# Reading the interface between a minibinder and a DUF7344 protein

The target, a DUF7344 domain-containing protein from Natronococcus, or possibly one domain of it: MNEQTTTTPTLDSLSSDIAYDVLSNHRRRTLLALLTAHDRTLTVNDLTKEIAVQESDEQITNISGDELVQVAISLRHNHLPKLVDMGFIDYDERRSLVGPTEKLASLEPHLQSVSPTDVPT

The starting binder, 89 residues long: SSSIRIYLNPNDPNKYVEIDEDDSDEIVFLVELLADSDAKVDLKVELMDKKKDGTYKFKGKDGKEVTITIKDGKVIMTTSNGKTLTAIQ

Computed backbone of the complex, before any changes:
Amino acid sequence: MNEQTTTTPTLDSLSSDIAYDVLSNHRRRTLLALLTAHDRTLTVNDLTKEIAVQESDEQITNISGDELVQVAISLRHNHLPKLVDMGFIDYDERRSLVGPTEKLASLEPHLQSVSPTDVPT
Amino acid sequence: SSSIRIYLNPNDPNKYVEIDEDDSDEIVFLVELLADSDAKVDLKVELMDKKKDGTYKFKGKDGKEVTITIKDGKVIMTTSNGKTLTAIQ
């Protein structure tokens, strides 16, 4: 454990490794920051659009369908399943609904540098 | 297995998504995403095992539907909330 607290058992080390893995991908960080900022259930469609806007610095009207589909596919097949598995989100695949969990709140201090409020919609 | 290919740039054959025809939820999701977006969409759509003119319906588990109509090389996709996309085959 490389933390300043030496009383922490190996569970904190495992939690730090999980946090690093989750936060190692820019799209996952953006996704989690958006859920934290909204603090409610979002559709995968809305989440896809917001991520595409954040990644491109473009207005939604300038984003290509190719970019939207690539983001959407990565969420459905990679990022959402991974984040469900780790317990950071709830994902109702049937209804395409994504919501934050209590565990996501533990990551919030690490997500404040990525603000989804830069694009008010 | 049968699939649907949506080519997101008709001039780039490497820019496509392939969807299992039995995965009606994914078909409905992606067509609704594209139909409801303000993004530019220039599409070619192939139903890999159904190259005949016809109407093909896909119903998601939440009750949303997409209808894909193929006629004379044109593809019209209609969502259950009335939005449409057009493409070539």
């Amino acid at each position: 454990m490389n933390e300043q607290t030496t009383t922490t058992p190996t569970l904190d080390s495992l939690s730090s490794d999980i946090a690093y893995d989750v936060l190692s991908n820019h799209r996952r960080r953006t996704l989690l920051a958006l859920l934290t900022a909204h603090d409610r259930t979002l559709t995968v469609n809305d989440l896809t659009k917001e991520i595409a806007v954040q990644e491109s610095d473009e207005q939604i009207t300038n984003i290509s369908g190719d970019e939207l589909v690539q983001v959407a596919i990565s969420l459905r097949h990679n990022h959402l399943p991974k984040l469900v598995d780790m317990g950071f989100i709830d994902y109702d695949e049937r209804r395409s609904l994504v919501g934050p969990t209590e565990k996501l709140a533990s990551l919030e201090p690490h997500l404040q540098s990525v603000s989804p409020t830069d694009v008010p919609t | 297995s049968s699939s649907i290919r949506i080519y997101l740039n008709p001039n780039d054959p490497n820019k496509y998504v392939e969807i299992d025809e039995d995965d009606s939820d994914e078909i409905v999701f992606l067509v609704e995403l594209l139909a409801d977006s303000d993004a530019k969409v220039d599409l070619k759509v192939e139903l890999m095992d159904k190259k005949k003119d016809g109407t093909y319906k896909f119903k998601g588990k939440d009750g949303k539907e997409v209808t894909i109509t193929i006629k004379d090389g044109k593809v019209i996709m209609t969502t259950s909330n009335g939005k449409t996309l057009t493409a070539i085959q």

The site centers on a target helix carrying Gly65, Asp66, Leu68, Val69, Ala72, Ile73, Arg76 and His77. Around it lie Asn45 and Lys49, the stretch from Ile60 to Ser64, and Arg94 and Ser96. The binder meets this surface with its first helix, its first two strands and nearby loops.

Every structure and binding effect described here is predicted by computation, not measured. Each mutant is compared with the parent, the best design up to that point.

## The first helix and the loop after it

Ala39Glu is computed to be strongly unfavorable. The binder's Ala39 sits in a loop, lightly brushing the target's Ile60, Thr61, Ile63 to Gly65, and Leu68. With glutamate, no reliable complex emerges, perhaps because a long, charged side chain cannot fit this niche.

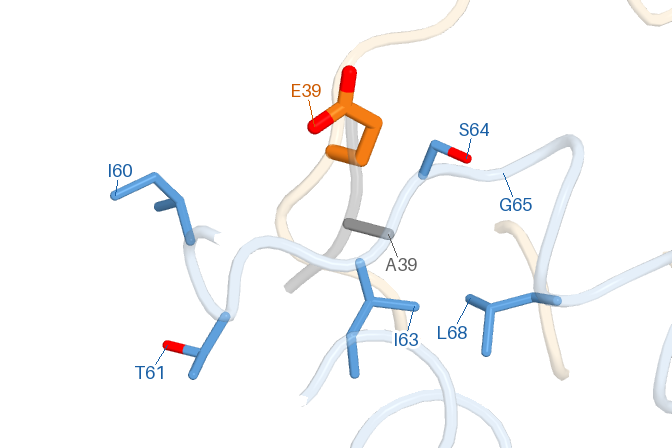
Ala39Glu beside target Ile60, Thr61, Ile63, Ser64, Gly65 and Leu68, with the old side chain gray, the new one orange and target residues blue. These views use one predicted model apiece and draw its polar contacts as dashes; the discussion ignores those that don't recur across predictions.

Leu30Asn brings a large predicted loss. Leu30, on the binder's first helix, rests against the target's Ile73, and the mutant cannot be placed with confidence. A polar amide is probably a poor partner for that hydrocarbon surface.

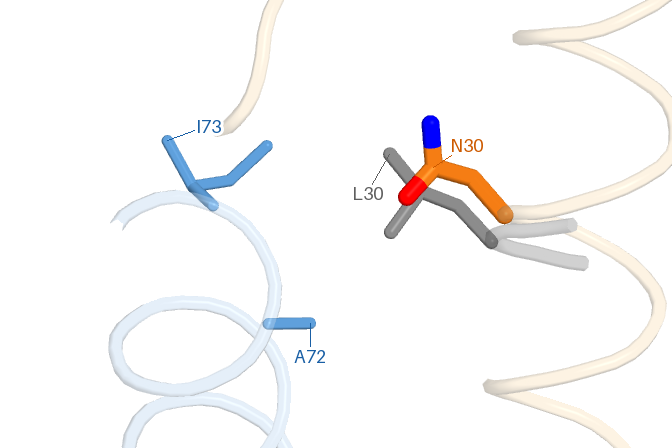
Leu30Asn, laid onto the parent's pose, near target Ala72 and Ile73.

## The first strand and a loop away from the site

With Leu8Asp, predicted binding is stronger. Leucine on the binder's first strand lies against the target's Asp66 and Val69. Aspartate gives up Val69 and hydrogen-bonds to the target's Ser64, though it also puts a negative charge beside Asp66. Elsewhere, binder Asp25 gains a salt bridge to target Arg76, while binder Lys61 loses a backbone hydrogen bond to target Arg94. These mixed changes offer no single explanation. The mutant becomes the parent.

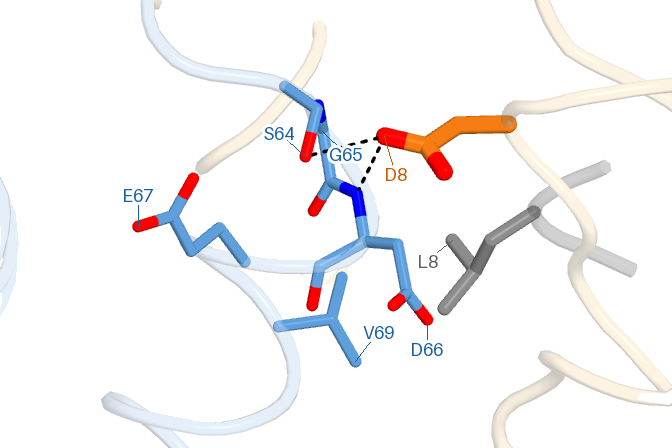
Leu8Asp with target Ser64, Gly65, Asp66, Glu67 and Val69.

Ser80Ala comes out ahead in the prediction and is carried forward. Neither side chain at this binder loop position keeps contact with the target. Binder Leu43 now touches target Gly65, so the effect may be indirect.

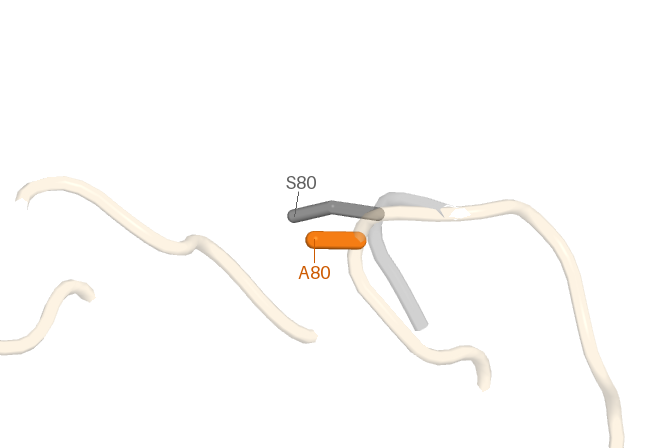
Ser80Ala, with no target residue close enough to be drawn.

## The helix and its neighboring strands

Phe29Glu/Asp38Gly is computed to be favorable. On the binder's helix, Phe29 lies against the target's Val44, Asn45, Ala72 and Arg76. Glutamate replaces that packing with a backbone hydrogen bond involving Asn45 and a hydrogen bond to the target's Ser96. Binder loop position 38 only grazes target Ile60 and Thr61, before and after.

Binder Asp23 also gains a salt bridge to target Arg76, and binder Ile6 reaches target Asp66, while binder Asp8 and Asp36 lose contacts. A polar residue may suit this edge of the site, but neither substitution can be credited alone. Both enter the parent.

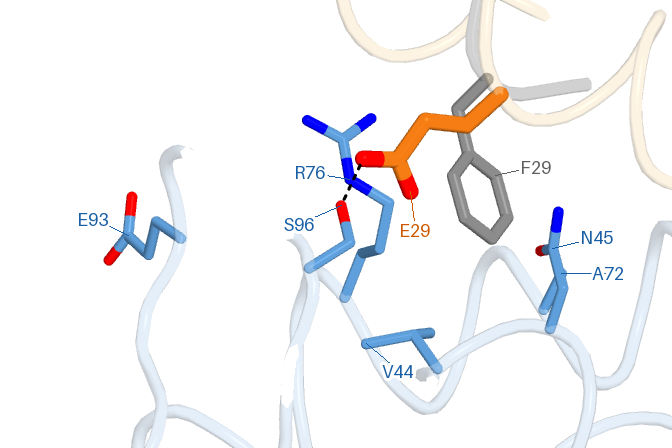
Phe29Glu among target Val44, Asn45, Ala72, Arg76, Glu93 and Ser96.

Glu18Asn falls far behind in the prediction. Glu18, on the binder's second strand, only skims the target's Ile73, and asparagine makes no lasting contact. Binder Ile6 also leaves target Asp66, but such small changes hardly explain so large a loss.

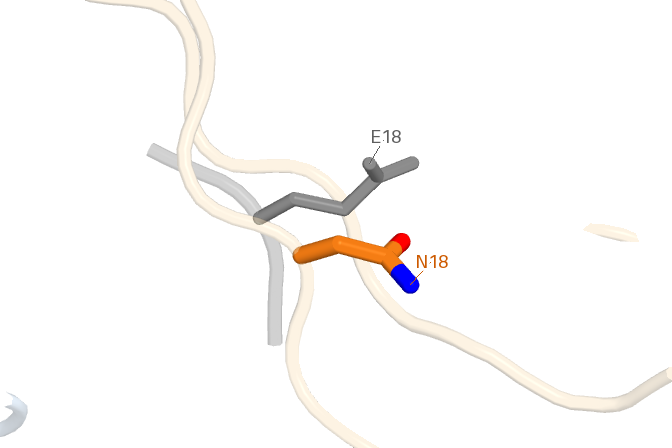
Glu18Asn, with no target residue near enough to appear.

For Asp36Glu, predicted binding is much weaker. Asp36, on the binder's helix, makes a backbone hydrogen bond with the target's Thr121. The longer glutamate instead forms a salt bridge with the target's Lys49 and touches its Ile60. The whole binder shifts, and its Val17 loses target Val69. A new salt bridge may be worth little if the rest of the interface moves with it.

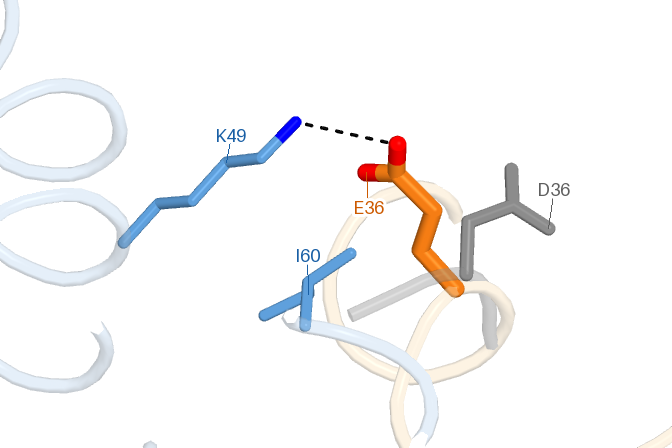
Asp36Glu with target Lys49 and Ile60, the parent laid onto the new pose.

Tyr7Arg/Val17Met is a large predicted loss. On the binder's first strand, tyrosine's faint contact with target Asp66 disappears with arginine. On the second, Val17 covers the target's Val69, Gln70 and Ile73, whereas methionine misses Ile73. Binder Ile6 loses target Asp66 and Val69, and a new salt bridge from binder Asp62 to target Arg94 does not compensate. Either substitution could have unsettled the strands.

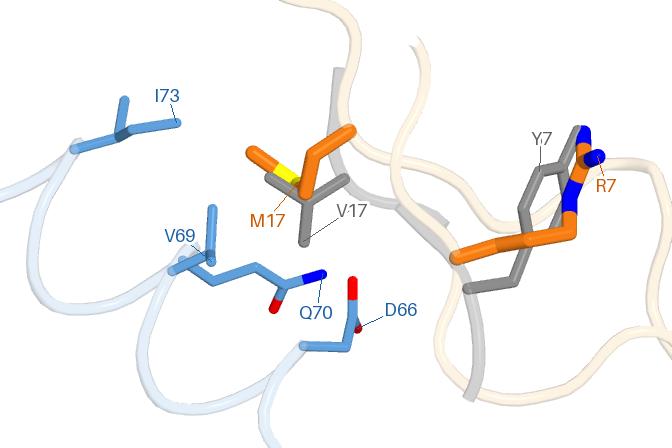
Val17Met and Tyr7Arg with target Asp66, Val69, Gln70 and Ile73.

Val17Asn/Gly38Met comes out behind in the prediction. Asparagine keeps valine's contacts and adds a hydrogen bond to the backbone of target Asp66, while methionine at 38 makes no stable contact. Binder Ser37 loses target Lys49, and binder Lys40 loses its packing against target Ile63. The cost could lie in burying an amide or in giving up glycine's flexibility.

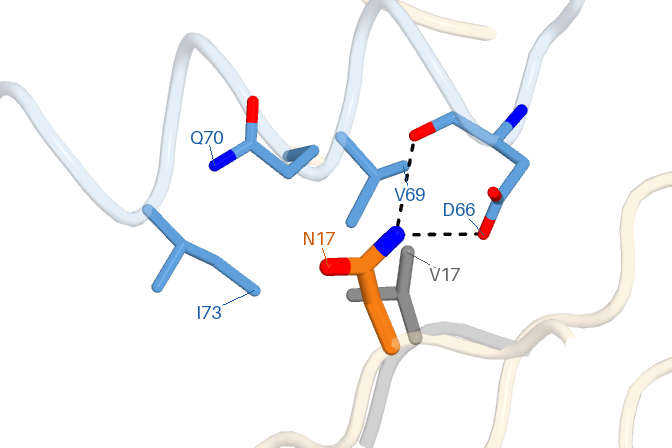
Val17Asn against target Asp66, Val69, Gln70 and Ile73.

## Facing Asp66 and Arg76

Asp8His is computed to be strongly unfavorable. In the current parent, binder Asp8 is notable only for lying near the like charge of target Asp66. Histidine removes that pairing, hydrogen-bonds to the target's Ser64 and Asp66, and touches its Glu67. However, binder Lys40 loses its backbone hydrogen bond with target Gly65, which may matter more than these additions.

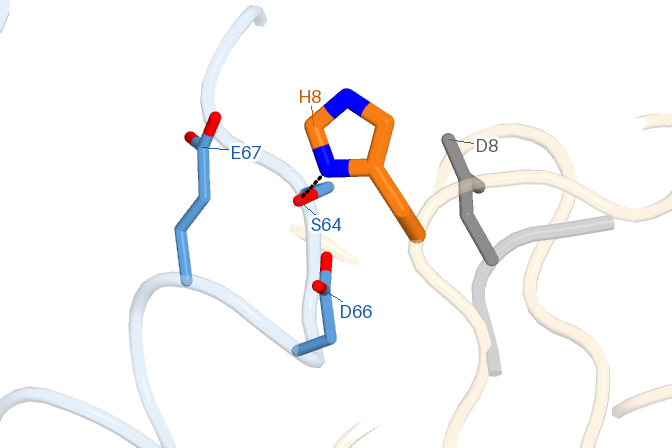
Asp8His next to target Ser64, Asp66 and Glu67.

Asp25Trp makes predicted binding much weaker. Asp25, on the binder's helix, is at the fringe of target Arg76, while tryptophan leans on the target's Arg95 and Ser96. Binder Asp23 loses its salt bridge to Arg76, and binder Glu26 its packing there. The bulky ring plausibly disrupts the acidic cluster around that arginine.

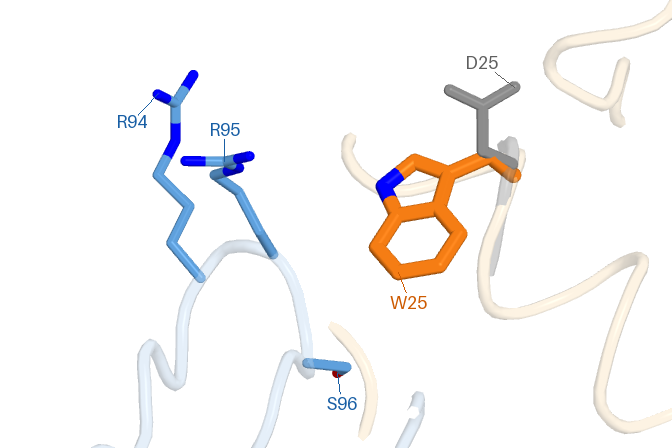
Asp25Trp near target Arg94, Arg95 and Ser96, the parent laid onto the new pose.

Asp8Leu, which restores the starting residue, gives a large predicted loss. Leucine again contacts the target's Asp66 and Val69, but binder Ile6 loses both, and binder Val17 loses target Gln70. Leucine and histidine are both bulkier than aspartate, so a small side chain may let the neighbors settle better, despite the charge.

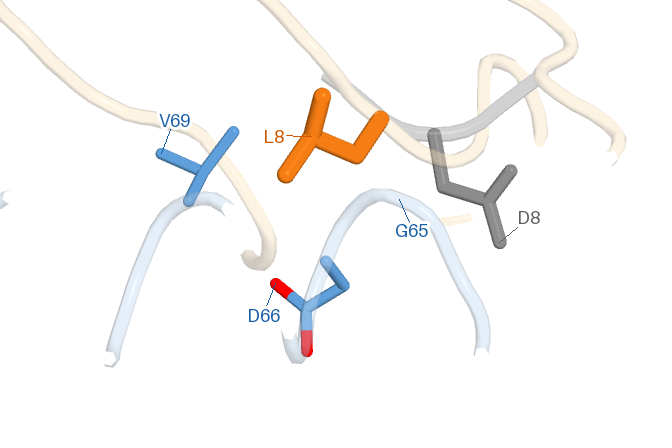
Asp8Leu with target Gly65, Asp66 and Val69, the parent laid onto the new pose.

## The helix face and flanking positions

Leu33Val lands far behind in the prediction. From the binder's helix, Leu33 reaches the target's Asn45, Lys49 and Leu68. With valine, the binder has no dependable placement. Valine is also hydrophobic, but it is shorter and branches close to the backbone, which probably costs both reach and helix stability.

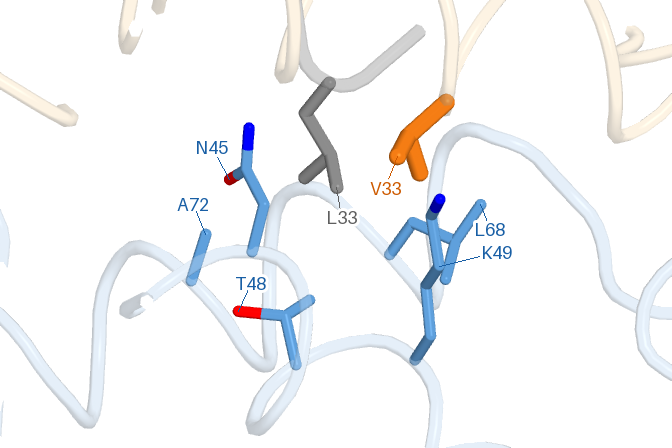
Leu33Val among target Asn45, Thr48, Lys49, Leu68 and Ala72.

Glu29Phe/Lys40Tyr is computed to be highly unfavorable. Phenylalanine again lies against the target's Val44, Asn45 and Arg76, at the expense of glutamate's hydrogen bonds. The binder's Lys40 runs along the target's Asn62 to Ser64, making backbone hydrogen bonds with Ile63 and Gly65, and tyrosine keeps only the bond to Gly65. Both positions give up hydrogen bonds, so their shares of the loss cannot be separated.

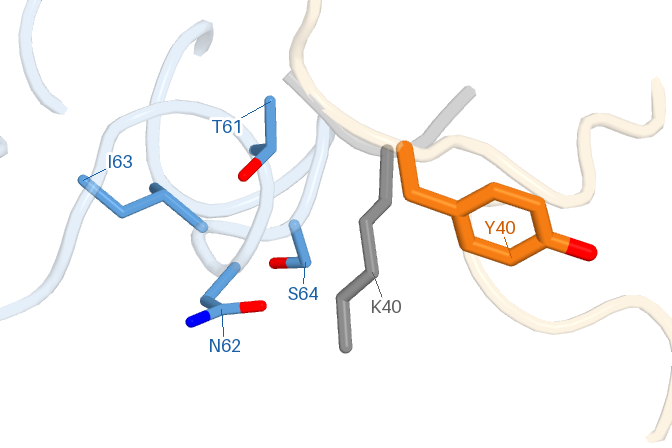
Lys40Tyr beside target Thr61, Asn62, Ile63 and Ser64.

Under Leu30Asp/Lys61Tyr, predicted binding is far weaker. In this parent, Leu30 covers the target's Val69 and Ile73, while binder loop residue Lys61 just grazes target Arg94. The mutant yields no trustworthy complex. Since Leu30Asn alone did the same, a charge on the hydrophobic patch is the likelier cause, though tyrosine may contribute.

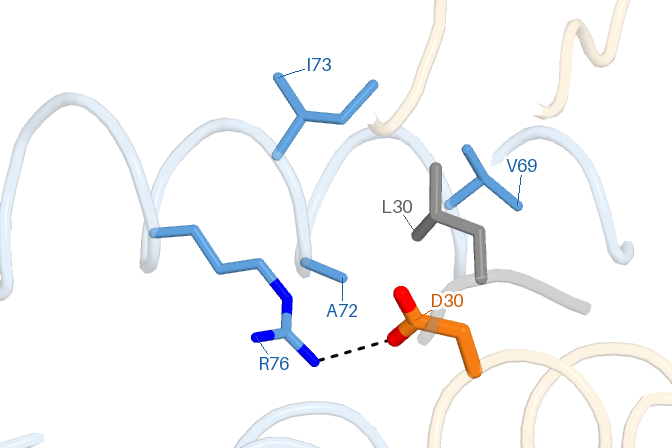
Leu30Asp facing target Val69, Ala72, Ile73 and Arg76.

Glu29Asn/Leu34His is a heavy predicted loss. In the parent's helix, Glu29 bonds with the target's Asn45 and Ser96, and Leu34 sits over its Gly65 and Val69. The mutant's position on the target is uncertain. Asparagine may be too short to reach Ser96, or histidine too polar for leucine's seat.

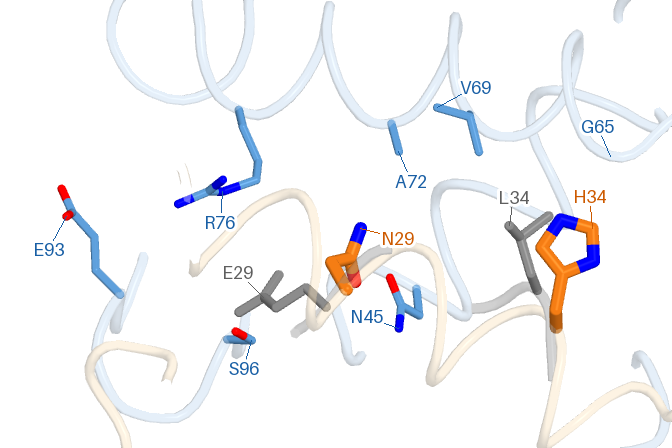
Leu34His and Glu29Asn, laid onto the parent's pose, with target Asn45, Gly65, Val69, Ala72, Arg76, Glu93 and Ser96.

Ile6Asn comes out far behind in the prediction. Ile6, on the binder's first strand, contacts the target's Asp66 and Val69, and asparagine holds neither. The contacts of binder Val17 with target Gln70 and binder Asp23 with target Arg76 also vanish. Isoleucine probably supports both the strand and its fit against the target.

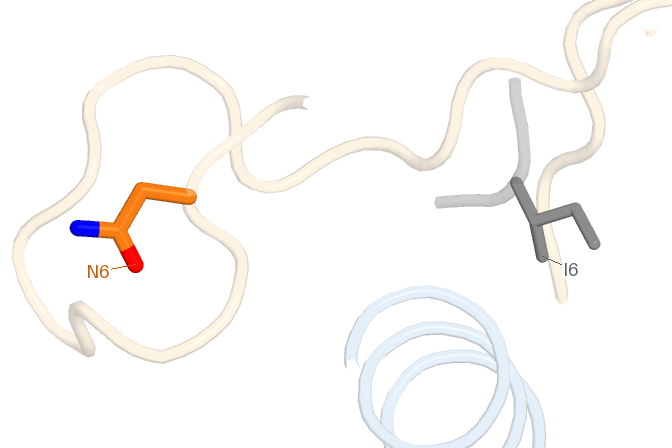
Ile6Asn, the parent laid onto the new pose, with no target residue close enough to be drawn.

## What the target asks of a binder

The best design carries Leu8Asp/Phe29Glu/Asp38Gly/Ser80Ala. Its predicted binding is far stronger than the starting binder's, and its interface is modelled with confidence.

Its sequence: SSSIRIYDNPNDPNKYVEIDEDDSDEIVELVELLADSGAKVDLKVELMDKKKDGTYKFKGKDGKEVTITIKDGKVIMTTANGKTLTAIQ

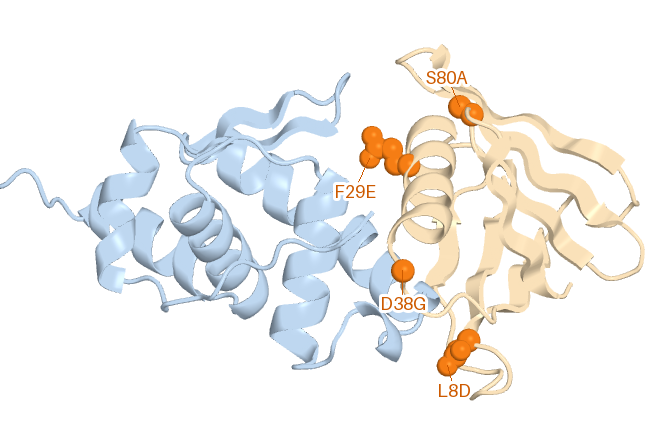
The final complex, with the target pale blue, the binder pale orange and side chains that differ from the start as orange spheres.

The predictions favor aliphatic side chains over the target's Gly65, Leu68, Val69 and Ile73. Binder Leu30, Leu33 and Ile6 have the clearest support, while Val17 and Leu34 change only in double mutants.

Around that core, the favored design is polar. Binder Asp23 and Glu26 pair with target Arg76, Glu26 bonds to target His77, and Glu29 to target Ser96. Binder Lys40 makes backbone bonds with target Ile63 and Gly65. The predictions also prefer the short side chains of binder Asp8, Asp25, Asp36 and Ala39, and keep Glu18 and Ala80 for reasons the contacts leave unclear.

They argue against polar groups at binder positions 6 and 30, valine at 33, and extra bulk at 8, 25, 36 or 39. Here a new hydrogen bond or salt bridge is no guarantee of a predicted gain, especially when existing contacts give way.